# Designing a nanobody against an LRRNT domain-containing protein

The target was an LRRNT domain-containing protein from jawed vertebrates, possibly just one domain of it: HTETFEDLSVSETSETSVSTSGDIEVPEVTLLPDADEGMPTCLLCTCLGGSVYCDDLKLDSVPPLPKDTTHFYARYNRITKINKSDFAFMNKLKRIDLTGNEIRTIDDKAFLGLPELEELVIRENHISQLPALPETMTLIDASNNNIGSKGIHKEAFKDMTSLLYLYLTDNYIDYIPVPLPDSLRSLHLQRNNIQMMHEDTFCNLKDFNYIRNALEDIRLDSNPINLSKTPQAYICLPRIPIGELI

The starting binder was a nanobody, numbered here sequentially: QVQLVESGGGLVQPGGSLRLSCVASGFTFSPYILYLMGWFRQAPGKEREGLSRIFSGGDGTTSYSDSVKGRFTISRDNAKNTVYLQMNSLKPEDTAVYYCARRDLNLLTRRTTDYWGQGTQVTVSS

Backbone model:
Amino acid sequence: HTETFEDLSVSETSETSVSTSGDIEVPEVTLLPDADEGMPTCLLCTCLGGSVYCDDLKLDSVPPLPKDTTHFYARYNRITKINKSDFAFMNKLKRIDLTGNEIRTIDDKAFLGLPELEELVIRENHISQLPALPETMTLIDASNNNIGSKGIHKEAFKDMTSLLYLYLTDNYIDYIPVPLPDSLRSLHLQRNNIQMMHEDTFCNLKDFNYIRNALEDIRLDSNPINLSKTPQAYICLPRIPIGELI
Amino acid sequence: QVQLVESGGGLVQPGGSLRLSCVASGFTFSPYILYLMGWFRQAPGKEREGLSRIFSGGDGTTSYSDSVKGRFTISRDNAKNTVYLQMNSLKPEDTAVYYCARRDLNLLTRRTTDYWGQGTQVTVSS
């Protein structure tokens, strides 16, 4: 019996591993892959409904997930890289939380194929580049990483018309990423290296009636910026950002 | 009592000019309140449209909507607490009620407050 992490199992058919040798049936080379379609992961992690909890298990990689996973938590592990295959075909995955790992690299497009992904929490890692993310995002938390402004793709958030929460606290960002979607409710940029804002950072230069009514929570404290010197940048906000005034 | 009062509206032929004035009174100076002044208009059956803005503190940066850029000019006279809108090359489409507005940015409370005038009618017709 042979098993892979894709959807091969029990009908088989298949087996395994077949072929080859083991006969009573056949064990196969699931020795390394303990997971057939991700169910053996639930012997190590706690699976409850569509949620998979793998917190604090000293994992060094993302384990195989059941195909119906909706919420995945692997906080406080030792994961160093996100591979393109780690979330492949997770068509119901809505939330990923990888807080407190050792992630430095994320394969290009690792998250773009996730049609229902809404929330990504990758705070407290070592990434220098925000990954490309689908338009379905509602919450992004990449706080406490090594992201500079070159690590945020131009127009990274432009098409995220459902994005509500963007947390980039404790990075090395030196200008506020633009454009920000109209849906945004909260923007956290504390403890970065932002020195100035431009008149189109939050406002629409072609529409003087434009007000970002939802965006009431903007944190710019502990940046080298003086809010009293850039009022033209926030005249379209319902509240003035939190930050240095003098 | 804070107040914005517009004047200078009226009837004018196409291609003509008008100068609107907005006198601000009752506002108390504070180093913690930054503000801007602006002109808006509303034609019957349409939404209110922003036309131009001037930052009334500091160096007076101005901006204009595409519909009036090159034809309208905003300016201020701080000694008279007055903001002007010079309207040139007027078209029938410019017919509307014109409003003066002020937006205060209170750096201490982190609130913004809008004040509106009562409006002055501008009619452009042959």

The target site combined a helical portion, including P231, Q232, Y234 and I235, with loops around F208 and from L237 to L245. It offered both nonpolar side chains to cover and backbone groups to hydrogen-bond. The nanobody approached it with its three binding loops, CDR1 to CDR3, and part of its framework.

Each candidate was made from the incumbent, the best design up to that point, and compared with it. All structures and binding effects described here were computed, not measured.

## 1. T112→H

The substitution T112→H made the nanobody less likely to bind, by the model. In CDR3, T112 had only grazed target L237 and P238. A bulkier imidazole ring may have fitted poorly there, but the candidate could not be placed reliably, so its contacts were unknown.

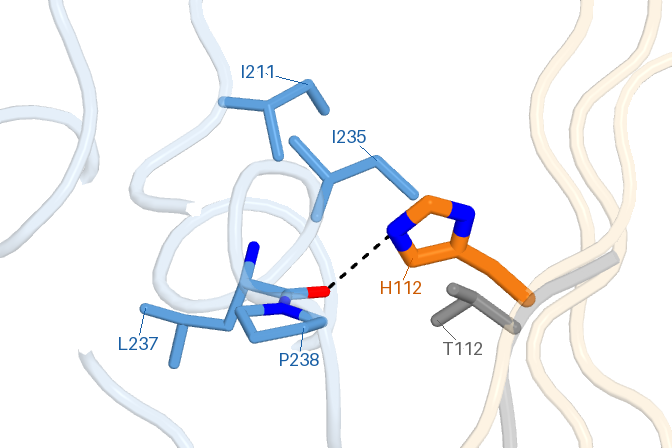
T112→H near target I235, L237 and P238, with the old side chain gray, the new one orange and target residues blue. The close-ups each come from a single predicted structure, whose polar contacts are dashed; the text follows the consensus of the predictions, so the two can differ.

## 2. R53→Y/L105→F/T112→A

Together, R53→Y/L105→F/T112→A were predicted to destabilize the complex greatly. R53 in CDR2 had rested against target F208 and I235, and L105 in CDR3 against P231 and I235. Both became rigid aromatics, while binder position 112 lost its hydroxyl. No dependable binding geometry emerged, and the effects could not be separated.

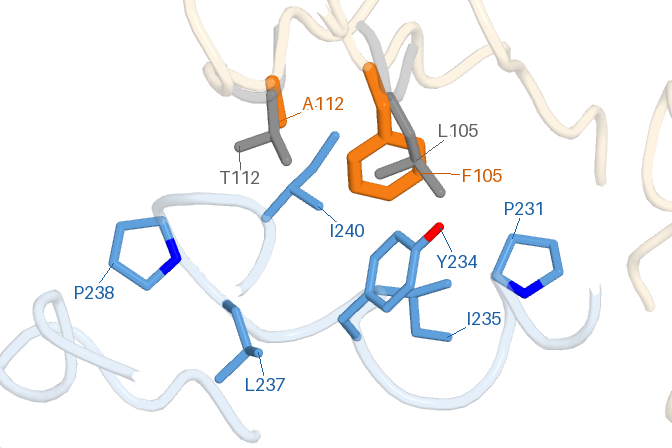
L105→F and T112→A beside target P231, I235, L237 and P238.

## 3. L34→S/L105→Y/T109→Q

The model rated L34→S/L105→Y/T109→Q far less likely to bind. L34 in CDR1 had covered target S228 and P231, and binder L105 had also met P231, whereas T109 in CDR3 merely brushed target R239. A small polar serine and a large tyrosine may have spoiled the fit around the proline, although the new arrangement was uncertain.

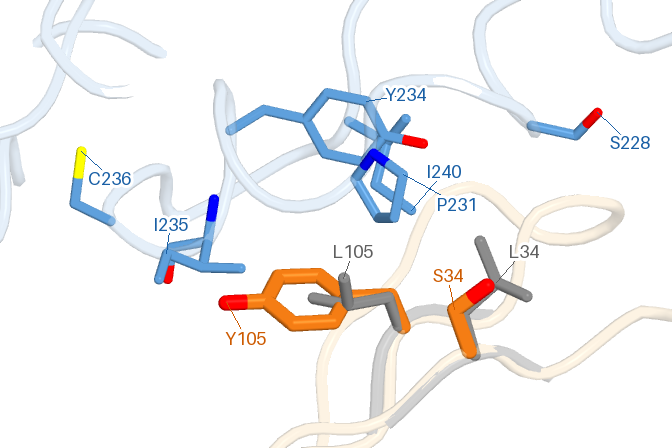
L105→Y and L34→S, overlaid on the incumbent's pose, near target S228, P231 and I235.

## 4. L36→I/R103→E/R110→N

A large predicted destabilization followed L36→I/R103→E/R110→N. L36 in CDR1 had touched target I235. In CDR3, R103 had hydrogen-bonded to the I235 backbone, while R110 paired backbones with target I240 and leaned on I242. Glutamate cannot replace arginine as a hydrogen-bond donor, and asparagine has less reach. Either might have mattered, but there was no trustworthy structure to check.

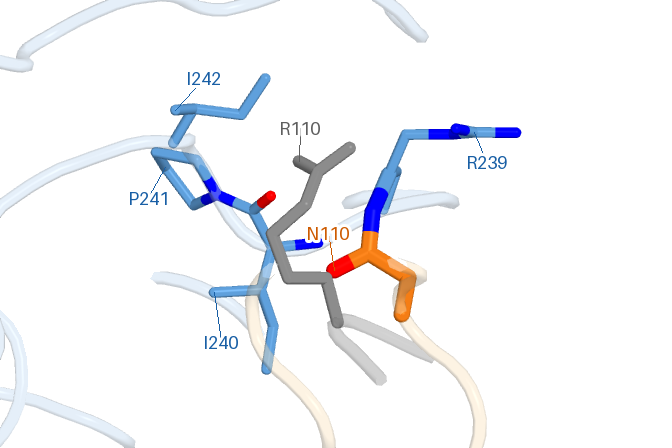
R110→N beside target R239, I240, P241 and I242.

## 5. L105→W

On its own, L105→W left the nanobody much less likely to bind, by the model. Leucine had fitted against target P231 and I235, whereas the tryptophan candidate found no convincing placement. This helical surface probably could not accommodate the broad indole ring, a reading consistent with the earlier candidates carrying phenylalanine or tyrosine here.

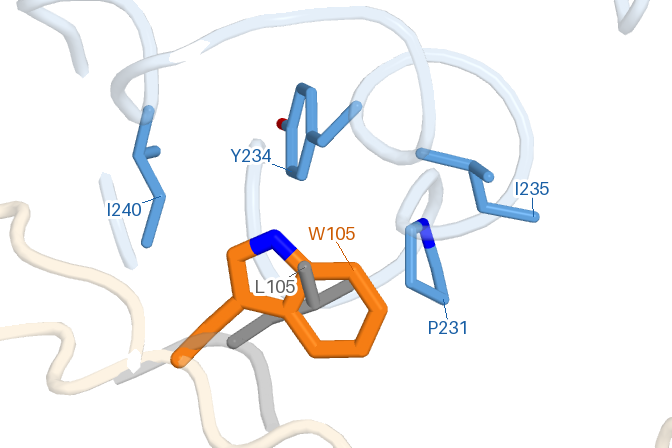
L105→W near target P231, Y234, I235 and I240.

## 6. L34→V/R53→K/L107→P

The combination L34→V/R53→K/L107→P was predicted to destabilize the complex severely. It shortened the binder side chains that had met target P231 and F208, and replaced a CDR3 leucine lying against target L245. Proline restricts the backbone and might have reshaped that loop, but the modelled complex was too uncertain to identify a cause.

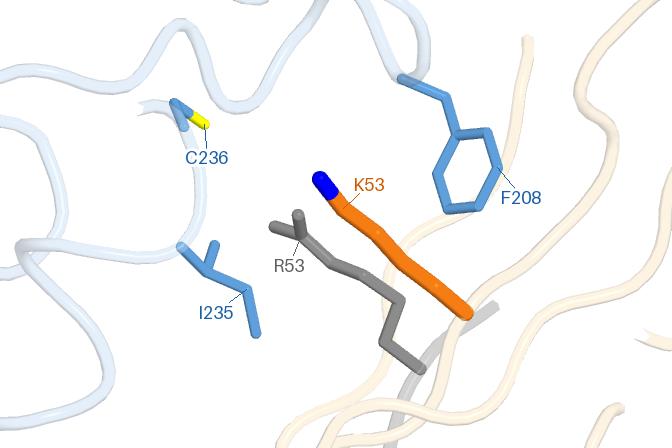
R53→K beside target F208, I235 and C236.

## 7. R110→F

With R110→F alone, binding became far less likely, by the model. Arginine had contacted target I242 and paired backbones with I240; the candidate's contacts could not be established. Phenylalanine has the same backbone groups, so the loss suggested that the arginine side chain itself mattered, perhaps through its flexibility, charge or hydrogen bonding.

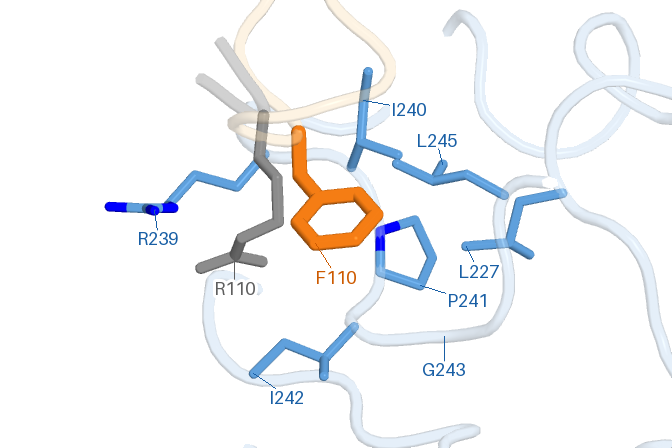
R110→F, superimposed on the incumbent's pose, near target I240, P241, I242 and G243.

## 8. R53→K/L107→T/R110→K

The prediction for R53→K/L107→T/R110→K was strong destabilization, with no reliable pose. The lysines kept the positive charge of the arginines that had met target F208 and I240, but lacked their flat guanidinium groups. Threonine offered less nonpolar surface to target L245. Conserving charge was not enough in this combination.

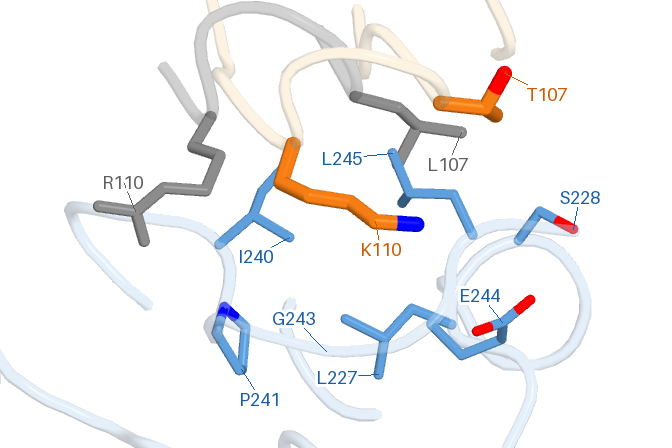
R110→K and L107→T, overlaid on the incumbent's pose, near target I240, G243 and L245.

## 9. L34→Y

The substitution L34→Y was predicted to stabilize the complex, and this candidate became the incumbent. Tyrosine kept leucine's contact with target P231 but gave up S228. Elsewhere, binder F55 gained target Q232 and binder L107 gained Y234, while framework R48 lost its backbone hydrogen bond to target N209. Aromatic rings often sit favorably against proline, which may explain the gain, though the neighboring adjustments could also have contributed.

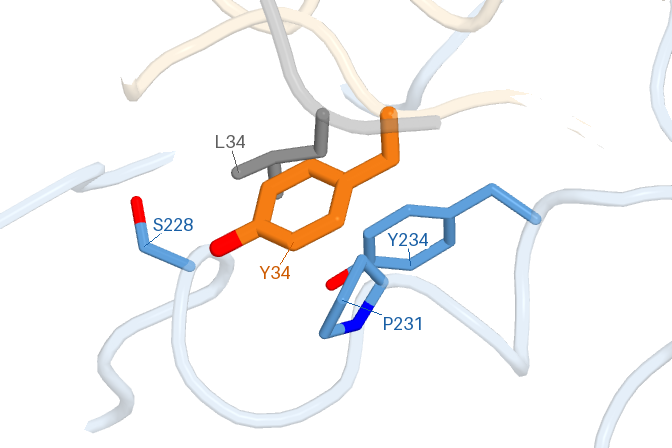
L34→Y beside target S228, P231 and Y234.

## 10. G57→P/L105→I/R110→W

Against the new incumbent, G57→P/L105→I/R110→W was much less likely to bind, by the model. G57 in CDR2 had no persistent target contact, and binder L105 lay against I235. The incumbent's R110 also hydrogen-bonded to the backbone of target P241 and G243, an arrangement tryptophan would be unlikely to reproduce. That explanation remained tentative, given the accompanying substitutions and an unresolved pose.

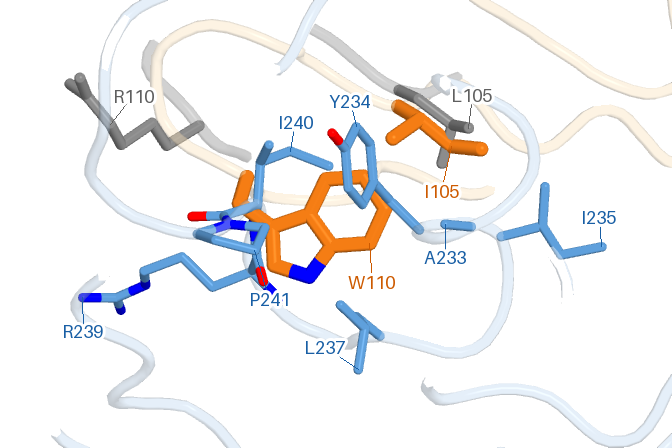
R110→W and L105→I, mapped onto the incumbent's pose, near target Y234, I235, I240 and P241.

## 11. R103→L/R110→D/T112→F

Introducing R103→L/R110→D/T112→F was predicted to destabilize the complex sharply. In the incumbent, these CDR3 residues all hydrogen-bonded to target backbone: R103 at I235 and L237, R110 at I240, P241 and G243, and T112 at L237 and P238. None of the new side chains normally donates a hydrogen bond, a plausible reason why no credible placement emerged.

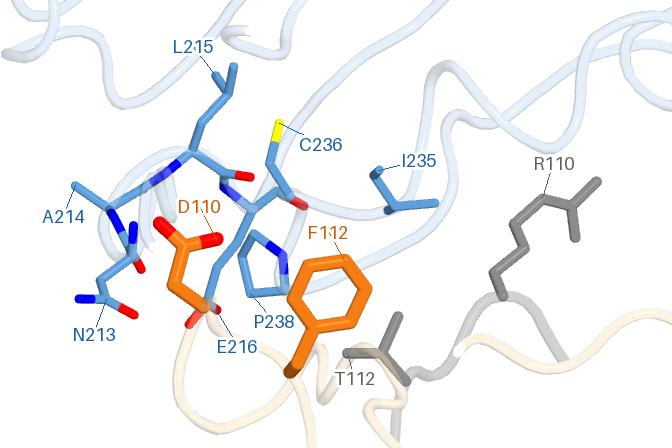
R110→D and T112→F, overlaid on the incumbent's pose, with target N213, E216, I235 and P238.

## 12. Y34→I/R103→Y/T112→L

By the model, Y34→I/R103→Y/T112→L made binding far less likely. Binder I34 still touched target P231, while Y103 and L112 settled against I235 in place of the former hydrogen bonds to target backbone. Binder L36 and R48 gained contacts, but F55 lost target Q232, L105 lost I235 and L107 lost Y234. The new nonpolar contacts apparently could not repay these losses, although removing the tyrosine at position 34 may also have hurt.

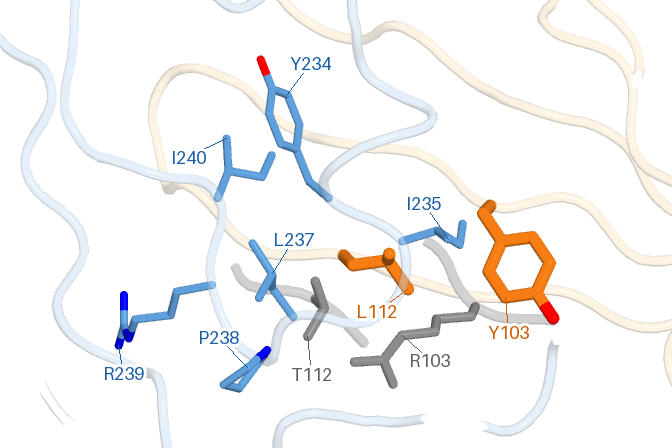
T112→L and R103→Y beside target I235, L237 and P238.

## 13. Y34→I/G57→Q/R110→N

The candidate Y34→I/G57→Q/R110→N was predicted to destabilize the complex substantially. It removed the ring against target P231, added a side chain where glycine had made no lasting contact, and shortened the residue reaching target P241 and G243. Asparagine can donate hydrogen bonds but may have fallen short; the uncertain geometry left this open.

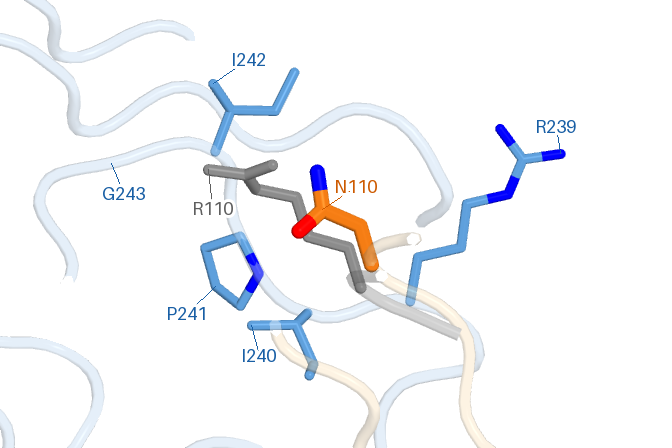
R110→N near target I240, P241, I242 and G243.

## 14. L107→S/L108→M/R111→Q

Binding was much less likely with L107→S/L108→M/R111→Q, by the model. Within CDR3, L107 had nestled among target S228, Y234, I240 and L245, L108 had skimmed L245, and R111 had sat near the similarly charged target R239. Any relief of repulsion by glutamine may have been outweighed by losing leucine's packing at position 107, but no dependable structure was available to confirm this.

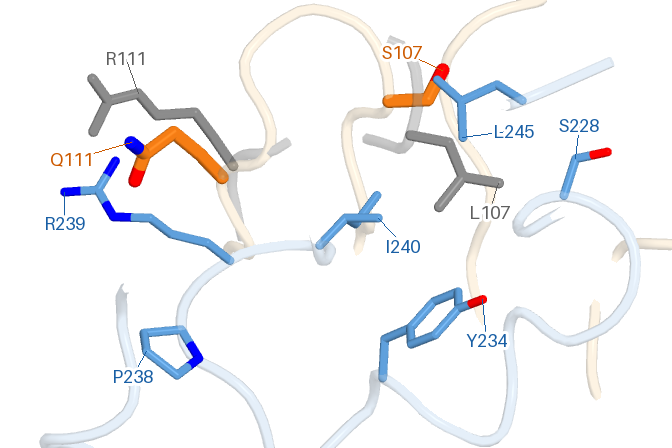
L107→S and R111→Q near target Y234, R239, I240 and L245.

## 15. L36→A/G58→S/D114→A

Together, L36→A/G58→S/D114→A were predicted to stabilize the complex and were carried forward. Alanine kept leucine's contact with target I235, while positions 58 in CDR2 and 114 in CDR3 made no consistent contact before or after. Framework F40 and S63 gained target F208, and R48 recovered its backbone hydrogen bond to N209. Meanwhile, binder F55 lost P231, and L107 lost S228 and Y234. A smaller residue at position 36 may have let the framework approach, but no substitution could be credited individually.

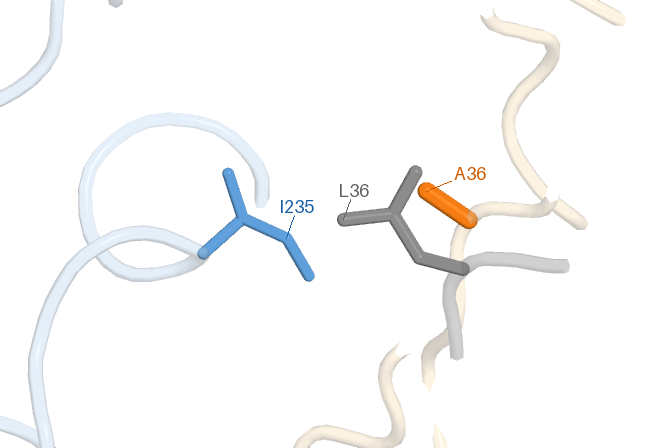
L36→A beside target I235.

## The final design and what the target favors

The best design was candidate 15, carrying L34→Y/L36→A/G58→S/D114→A: QVQLVESGGGLVQPGGSLRLSCVASGFTFSPYIYYAMGWFRQAPGKEREGLSRIFSGSDGTTSYSDSVKGRFTISRDNAKNTVYLQMNSLKPEDTAVYYCARRDLNLLTRRTTAYWGQGTQVTVSS

It was far more likely to bind than the starting nanobody, by the model, and its predicted interface was moderately confident.

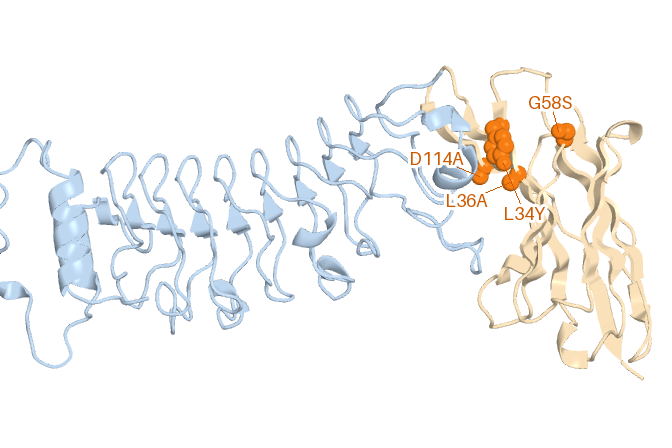
The whole final complex, with the target pale blue, the binder pale orange and side chains changed from the start as orange spheres.

The predictions favored closely fitted packing over the target's helical portion: tyrosine at binder position 34 against P231 and Q232, with F55 and L105 around I235. Alanine sufficed at position 36, though it was tested only alongside S58 and A114. Binder F40, R53 and S63 covered target F208, and R48 hydrogen-bonded to N209.

Along target I235 to G243, the predictions favored side chains able to hydrogen-bond to backbone: arginine at binder positions 103 and 110, and a compact threonine at 112. Single substitutions argued against tryptophan at 105, phenylalanine at 110 and histidine at 112. Combined substitutions argued, less directly, against replacing R53 or L107, and against trading CDR3 hydrogen bonds for hydrophobic bulk.